# Reading a minibinder's interface with ribosomal protein uL16

A tryptophan, its broad ring carried on a β-strand, is the most distinctive residue at this site on large ribosomal subunit protein uL16 from Lachnospira eligens.

Target sequence: MLLPKRVKHRRQFRGSMAGKATRGNKITNGEFGIVATEPCWIKSNQIEAARVAMTRYIKRGGKVFIKIFPDKPVTGKPIGVRMGKGKGNLECWVAVVKPGRVMFEISGVAEETAREALRLATHKLPCKCKIVSRADLEGGDNSEN

Starting minibinder, 75 residues: DDEEEAQLLARAYAAFFGDDLSLGELSPEELAILRRLGVDPSDPRFLPALSRRGYTMYEEQNEDGRWVLRVEKDQ

Co-folded model of the target and the binder:
Amino acid sequence: MLLPKRVKHRRQFRGSMAGKATRGNKITNGEFGIVATEPCWIKSNQIEAARVAMTRYIKRGGKVFIKIFPDKPVTGKPIGVRMGKGKGNLECWVAVVKPGRVMFEISGVAEETAREALRLATHKLPCKCKIVSRADLEGGDNSEN
Amino acid sequence: DDEEEAQLLARAYAAFFGDDLSLGELSPEELAILRRLGVDPSDPRFLPALSRRGYTMYEEQNEDGRWVLRVEKDQ
Repeated sequence: MLLPKRVKHRRQFRGSMAGKATRGNKITNGEFGIVATEPCWIKSNQIEAARVAMTRYIKRGGKVFIKIFPDKPVTGKPIGVRMGKGKGNLECWVAVVKPGRVMFEISGVAEETAREALRLATHKLPCKCKIVSRADLEGGDNSEN
Repeated sequence: DDEEEAQLLARAYAAFFGDDLSLGELSPEELAILRRLGVDPSDPRFLPALSRRGYTMYEEQNEDGRWVLRVEKDQ
């Protein structure tokens, strides 16, 4: 198994998930997307499972954009640890999402296909989500109709 | 060339996106190119660094119908 080097990481505070997403809250590449509706940590394997669910469903054409990245290290704390200068060992990597964060986008397929692919992806994610179009996120800017 | 860099970044992304965040199987050439771009492949933040350098990552189907990862320079 080829492994590069140990990755340095920082401890994280629980309160860092407060508030709404300020970055990645718009659809920038696709026409439809899936948006987190609650704060969540999404593990790298959950991102992969959602990706596979979408790509298996989309039979022809299309592009799938991945907009979240699991860049936060999470350590496990062994049972019985009371005091100490170190934390537990690295357990996994997660993407931190806040409500309003666009996590995946799809383009190049019919609306029905995109919405169903995104719906299947929601079953792999640990948080409540909603499926939106580019127009849905720009609803306040819709001038008529 | 920009297309070679984009292909190497896509392979680095695929190697990183494994089940347990193992960096996978990056070749010495791939590592050298990532270092030239200022991207540390052992740091999972290299994907956000791609976006800052004007690259977009996505998957599309190739001619055989298989999903492949692409990295393109923003237009």

Every structure here is computed, and every verdict on binding comes from a prediction rather than a measurement. Each candidate is made from the baseline, the best design so far, and compared with it.

## The binder's strands and their surroundings

The starting design has no reliable placement on the target, so Met57 in its first strand and Glu72 in its second have no assignable partners. What verdict would you give Met57Ile with Glu72Gln for predicted binding?

Favourable: predicted binding goes up, and this becomes the baseline. Ile57 forms a backbone hydrogen bond with target Ile66 and rests against target Phe69, while Gln72 grazes target Asn29 and Phe65. Isoleucine's preference for strands may encourage this pairing, though neither edit is tested alone.

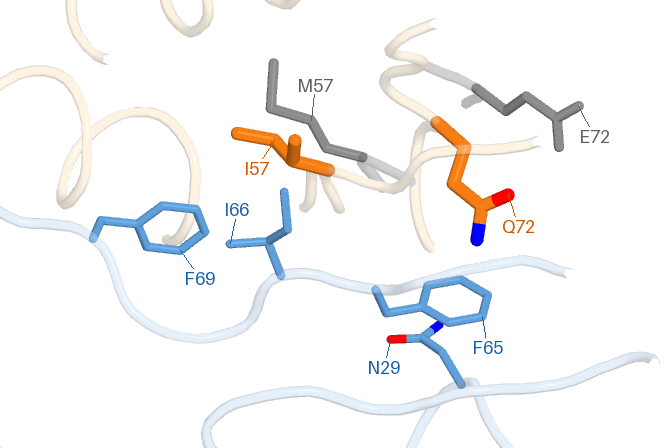
Met57Ile and Glu72Gln beside target Asn29, Phe65, Ile66 and Phe69, with old side chains gray, new ones orange and target residues blue. Each close-up shows one of several predicted models, with close polar atoms joined by dashes; only those that persist from model to model count as bonds in the text.

The binder's loop residue Arg45 brushes target Asp71, Thr56 in the first strand lies against target Phe65, and Gln72 grazes the target. How does predicted affinity change with Arg45Lys, Thr56Asn and Gln72Leu?

It holds steady, and the baseline stands. Lys45 still brushes Asp71, Asn56 meets target Asn29 and hydrogen-bonds to target Lys67, and Leu72 takes over Phe65. With some contacts lost elsewhere, gains and losses may cancel.

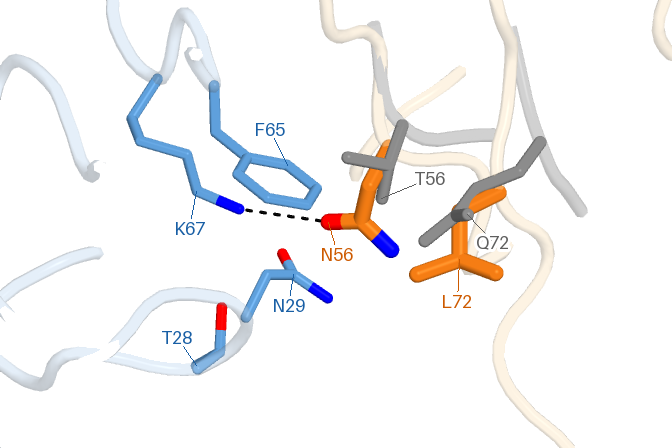
Thr56Asn and Gln72Leu beside target Thr28, Asn29, Phe65 and Lys67.

Tyr58, in the binder's first strand, lies across target Lys63 and Phe65, while Leu69 in the second skims target Ile66. Is the Tyr58Gln, Leu69Phe candidate predicted to bind more tightly than the baseline?

No, predicted binding is weaker, and the edits are dropped. The binder no longer docks convincingly. Glutamine may poorly replace a ring that covers both an aromatic neighbour and a lysine's hydrocarbon stem, but the bulkier Phe69 of the binder could also be responsible.

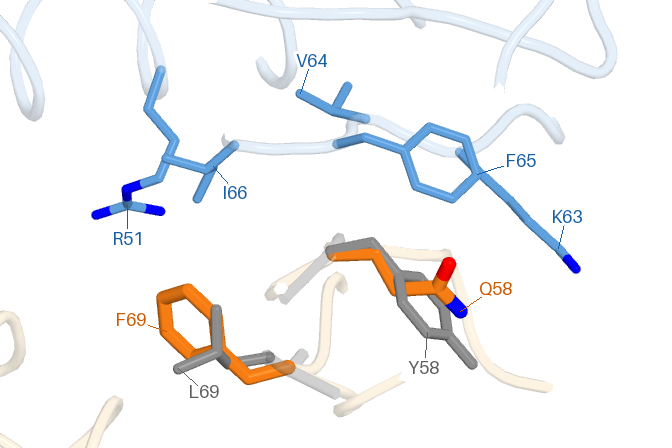
Tyr58Gln and Leu69Phe beside target Arg51, Lys63, Val64, Phe65 and Ile66.

## Helices and strands along the contact face

Tyr13 in the binder's first helix touches target Ile66 and Phe69, Ser42 in a loop has no lasting partner, and Pro48 in the third helix meets target Asp71. What impact do Tyr13Ala, Ser42Ala and Pro48Ala have on predicted binding strength?

It increases, and all three carry forward. Of the alanines, only Ala48 keeps a contact, still with Asp71. Elsewhere, binder Phe17 leaves target Ser44 for Arg51 and Ile66, and binder Arg45 reaches target Trp93 as binder Phe16 leaves it. Smaller side chains may let the surfaces settle differently.

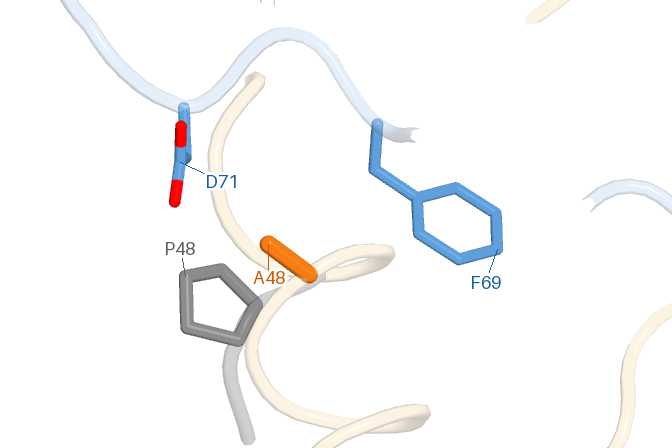
Pro48Ala beside target Phe69 and Asp71, with the earlier binder overlaid on the candidate's pose.

Ala6, in the binder's first helix, does not engage the target. Glu59, in the first strand, forms a salt bridge with target Arg51 and a backbone hydrogen bond with target Val64. Ala6Leu with Glu59Thr: keep or toss, on predicted binding?

Keep, since predicted binding improves. Leu6 finds no partner, and Thr59 gives up the salt bridge while retaining the backbone bond and contact with Arg51. Threonine's strand preference may help, although several other contacts disappear and the cause is uncertain.

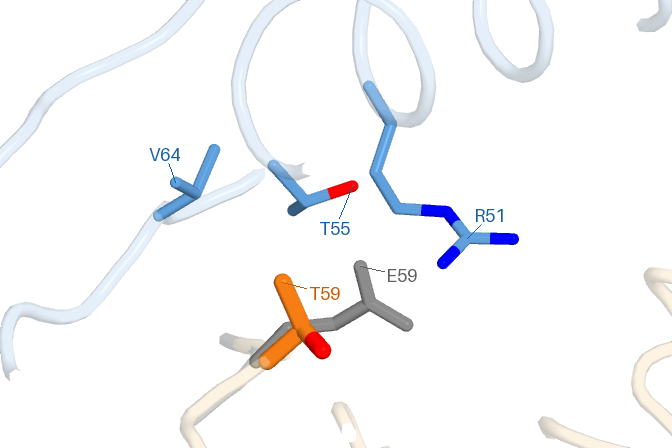
Glu59Thr beside target Arg51, Thr55 and Val64.

Ser51 in the binder's third helix touches target Phe69, Ile57 pairs with the backbone of target Ile66, and Gln72 grazes target Asn29 and Phe65. What happens to predicted binding with Ser51Ala, Ile57Pro and Gln72Glu?

It drops sharply, no dependable placement remains, and the candidate is discarded. Proline is the main suspect, because it lacks an amide hydrogen and disrupts strand pairing, but the other edits may contribute.

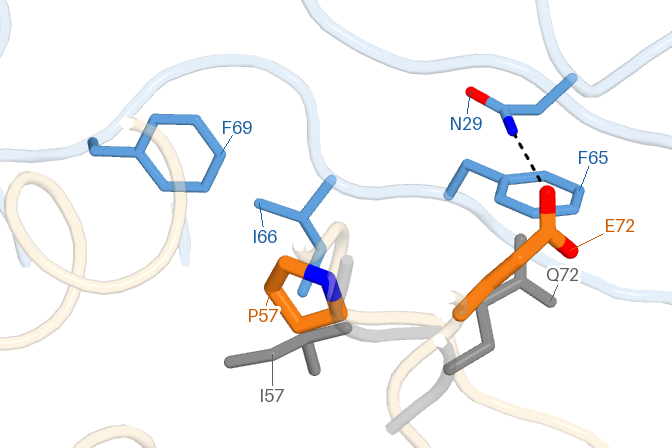
Ile57Pro and Gln72Glu beside target Asn29, Phe65, Ile66 and Phe69.

Leu8, in the binder's first helix, makes no consistent contact with the target. What verdict would you give Leu8Phe for predicted binding?

Favourable: it goes up, and Phe8 joins the baseline. The ring has no target partner, yet binder Thr56, Ile57 and Trp67 gain contacts with target Phe65, Phe69 and Val64 respectively, while binder Thr59 leaves target Arg51. The effect is presumably indirect, perhaps through the binder's own packing.

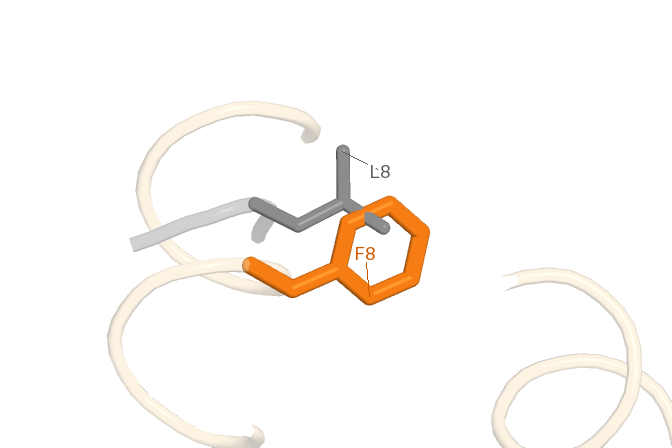
Leu8Phe, with no target residue near enough to draw.

## Around the target's Phe69, Asp71 and Trp93

Binder Arg45 lies against target Asp71 and Trp93, Leu47 in the third helix against target Phe69, and Gln72 lightly against target Asn29 and Phe65. How does predicted affinity change with Arg45Asp, Leu47Gln and Gln72Arg?

It falls steeply, and the baseline stays. The complex is too uncertain to yield contacts. An acid beside Asp71 and a polar group against Phe69 are both plausible causes.

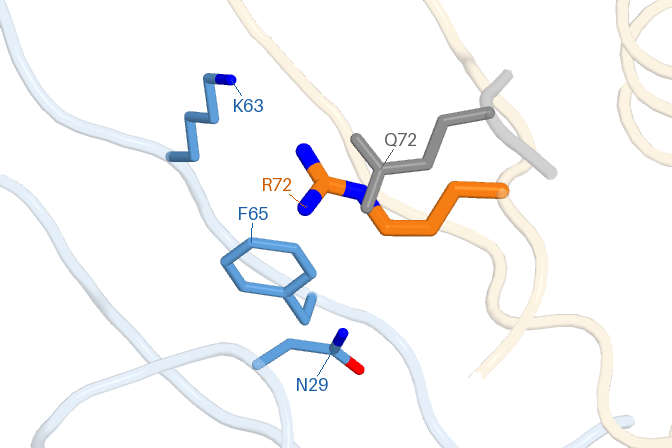
Gln72Arg beside target Asn29, Lys63 and Phe65.

Binder Arg45 and Leu47 have those same partners, while Leu69 now has none. Is the Arg45Gln, Leu47Ile, Leu69Ile candidate predicted to bind more tightly?

No, predicted binding is much weaker, and it is set aside. Gln45 and Ile47 keep their predecessors' partners, Ile69 has none, and binder Trp67 loses target Val64. These contacts hardly explain so large a drop, though losing the positive charge near Asp71 may matter.

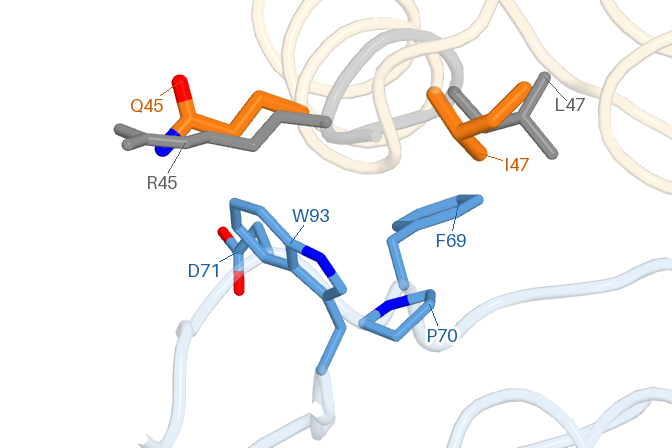
Arg45Gln and Leu47Ile beside target Phe69, Pro70, Asp71 and Trp93.

The binder's loop residue Phe17 touches target Ile66. In the third helix, Leu47 meets target Phe69 and Arg52 forms a salt bridge with target Asp71. What impact do Phe17His, Leu47Pro and Arg52His have on predicted binding strength?

It decreases greatly, with no credible docking, and the edits are dropped. Histidine is more polar than phenylalanine and mostly uncharged, and proline can distort a helix, so any of the three could contribute.

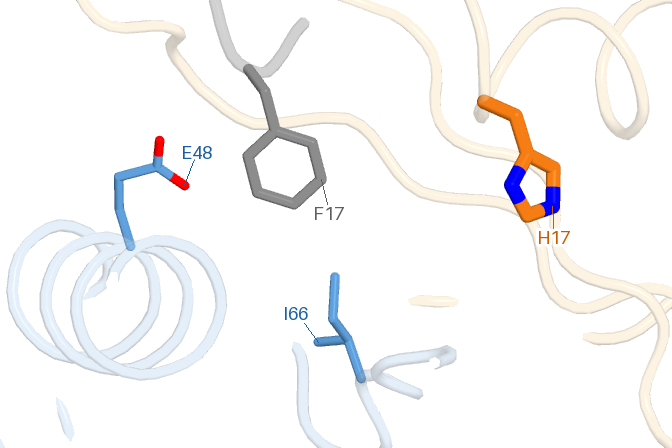
Phe17His beside target Glu48 and Ile66, with the candidate overlaid on the earlier design's pose.

## The binder's second helix and loops

Leu31, in the binder's second helix, has no regular target partner. Leu31Arg: keep or toss, on predicted binding?

Keep, as predicted binding improves. Arg31 has no partner either, and the contacts offer no explanation.

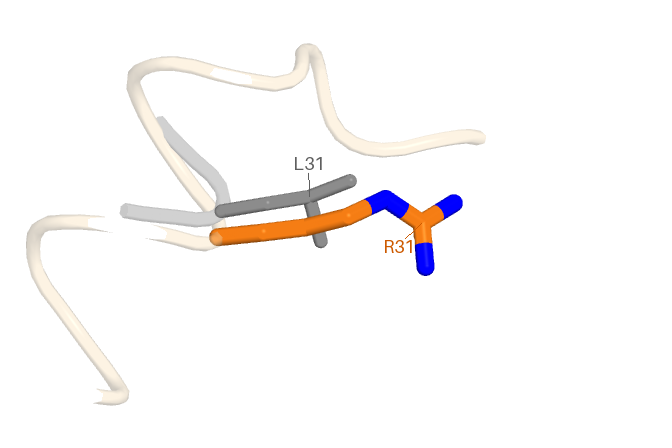
Leu31Arg, with no target residue close enough to show.

The binder's loop residue Pro44 rests on target Trp93, and Glu60 in the first strand lies along target Lys63. What happens to predicted binding with Pro44Ala and Glu60Arg?

It goes far down, the placement becomes unreliable, and neither edit is kept. Proline rings stack well on tryptophan, and arginine would put a like charge beside Lys63, so either change could be costly.

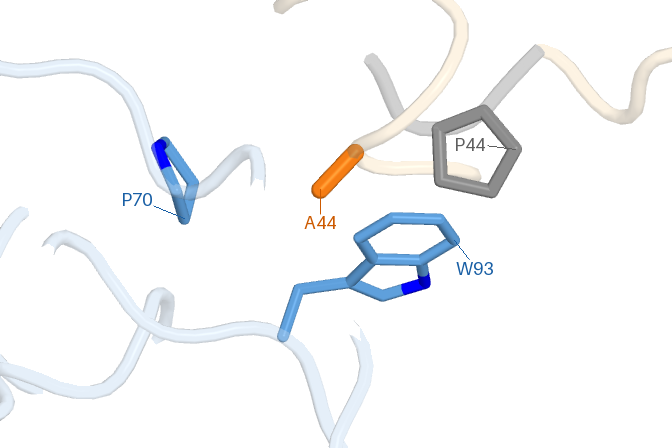
Pro44Ala beside target Pro70 and Trp93.

Binder Phe17 now nestles among target Glu48, Arg51 and Ile66. What verdict would you give Phe17Glu for predicted binding?

Strongly unfavourable: it goes down, and Phe17 stays. Glu17 holds no lasting contact, and binder Gln61 and Trp67 lose contacts with the target loop spanning Ile58 to Gly62. The ring probably covers nonpolar surface that a carboxylate cannot, particularly beside the acidic Glu48.

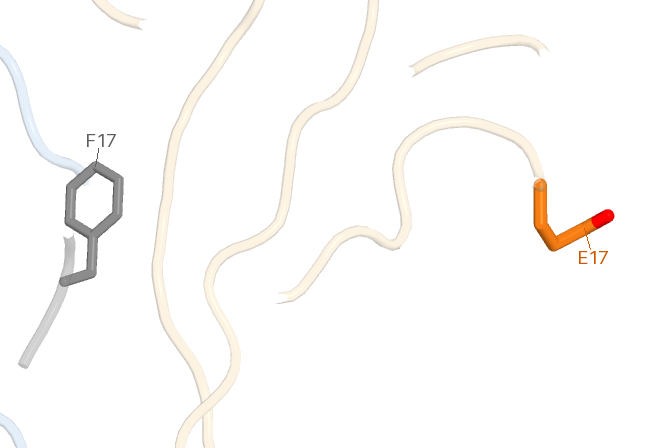
Phe17Glu, with the earlier binder overlaid on the candidate's pose and no target residue near enough to draw.

## The paired strand and its flanks

Neither Gln7 in the binder's first helix nor Leu69 in its second strand engages the target. How does predicted affinity change with Gln7Ala and Leu69Ile?

It rises, and both carry forward. Neither new residue has a partner, but the backbone of binder Gly18 gains a hydrogen bond to target Glu48, and binder Thr59 settles against target Val64. Alanine suits helices and isoleucine suits strands, which may steady the fold. Ile69's presence here suggests that the earlier loss with Arg45Gln and Leu47Ile owes more to those edits.

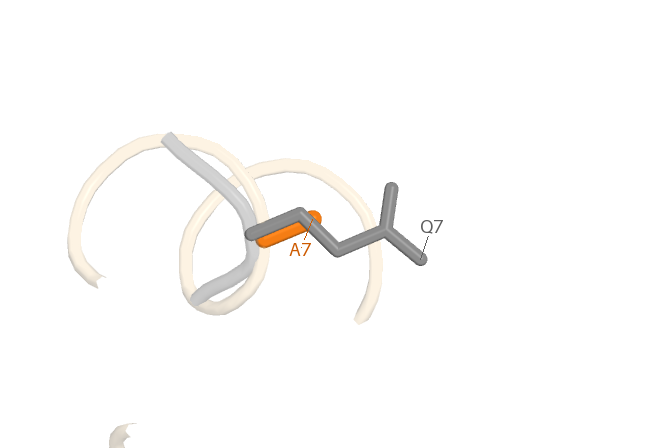
Gln7Ala, with no target residue within drawing range.

Binder Thr59 touches target Val64 and hydrogen-bonds with it backbone to backbone. Is the Thr59Val candidate predicted to bind more tightly?

No, predicted binding is essentially unchanged, and threonine stays. Val59, similar in shape, preserves both interactions, so the hydroxyl appears dispensable.

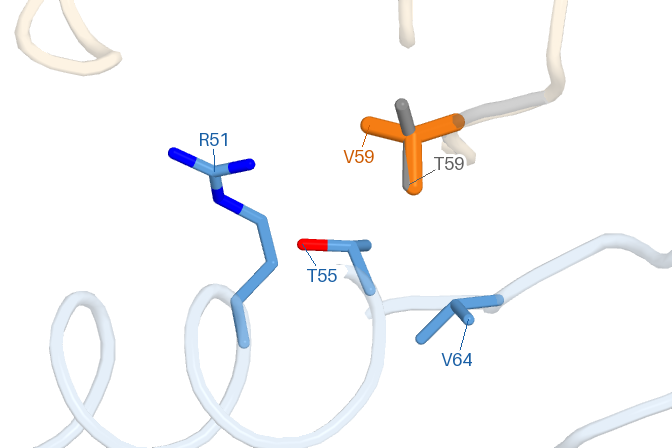
Thr59Val beside target Arg51, Thr55 and Val64.

Binder Arg45 still spans target Asp71 and Trp93. What impact does Arg45Gly have on predicted binding strength?

It decreases sharply, and the edit is rejected. Gly45 has no stable contact, and the binder docks differently. This lone edit suggests that a long, positive side chain anchors the loop, consistent with the tolerated lysine and the losses in candidates carrying aspartate or glutamine. Glycine's flexibility may add to the cost.

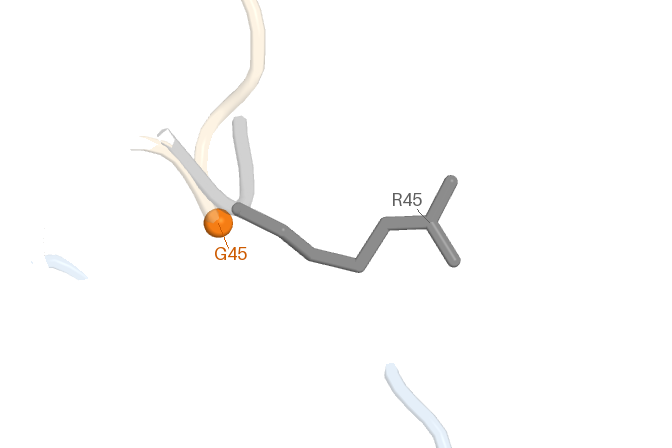
Arg45Gly, with the earlier binder overlaid on the candidate's pose and no target residue close enough to show.

Binder Arg52 now sits near the like charge of target Arg23. Arg52Trp: keep or toss, on predicted binding?

Either, since predicted binding is unaffected, and the baseline retains arginine. Trp52 removes the like-charge pairing but finds no partner, suggesting that this position contributes little here.

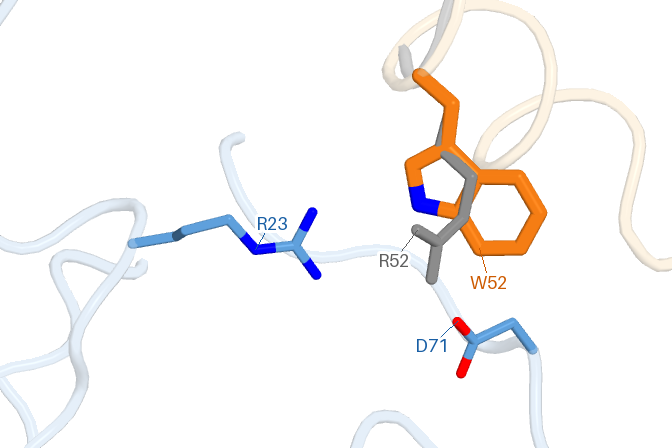
Arg52Trp beside target Arg23 and Asp71.

Gln61, in the binder's first strand, hydrogen-bonds to the backbone of target Lys59 and Gly61 and touches target Arg60. What happens to predicted binding with Gln61His?

It goes down, and glutamine stays. His61 keeps the Arg60 contact but loses the hydrogen bonds, probably because its rigid ring cannot reproduce the reach and geometry of the amide.

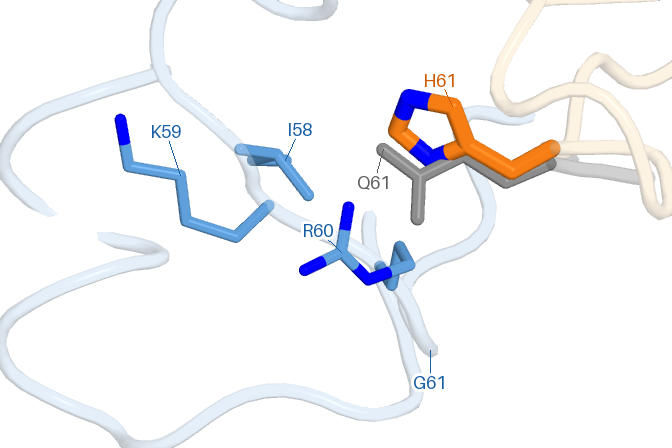
Gln61His beside target Ile58, Lys59, Arg60 and Gly61.

## What this target wants

The best design overall is the baseline reached with Gln7Ala and Leu69Ile. It also carries Ala6Leu, Leu8Phe, Tyr13Ala, Leu31Arg, Ser42Ala, Pro48Ala, Met57Ile, Glu59Thr and Glu72Gln. Its interface is modelled with confidence, and its predicted binding is far better than the starting design's.

Final sequence: DDEEELAFLARAAAAFFGDDLSLGELSPEERAILRRLGVDPADPRFLAALSRRGYTIYTEQNEDGRWVIRVQKDQ

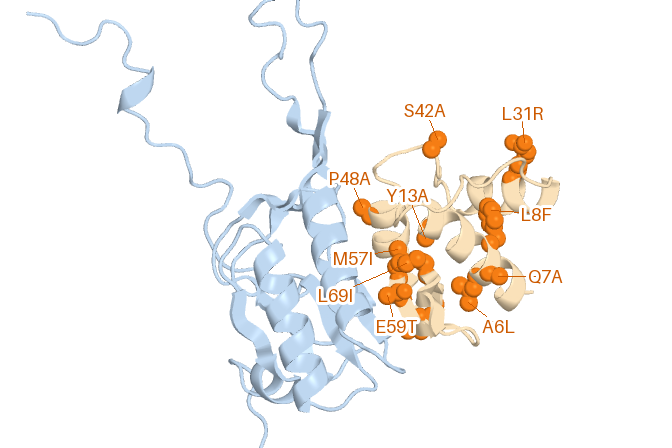
The whole final complex, with the target pale blue, the binder pale orange and side chains that differ from the start as orange spheres.

The predictions favor a binder strand that pairs with the backbone of target Val64 and Ile66, using isoleucine at binder position 57 and threonine or valine at 59. Alongside, binder Tyr58 covers target Lys63 and Phe65, and binder Trp67, never edited, lies against target Thr55, Ile58, Gly62 and Val64.

Single edits give the clearest support to three binder side chains: an aromatic ring at 17 against target Glu48, Arg51 and Ile66; a long, positive residue at 45 by target Asp71 and Trp93; and glutamine at 61 to bond with the target's loop backbone. Combined edits suggest, less firmly, keeping binder Pro44 on target Trp93, Leu47 on target Phe69 and Glu60 beside target Lys63.

The predictions argue against an acid at binder position 17, glycine at 45 and histidine at 61, and probably against proline in the paired strand or third helix. Positions without target contacts also deserve attention, since Phe8 and Arg31 each improve predicted binding on their own.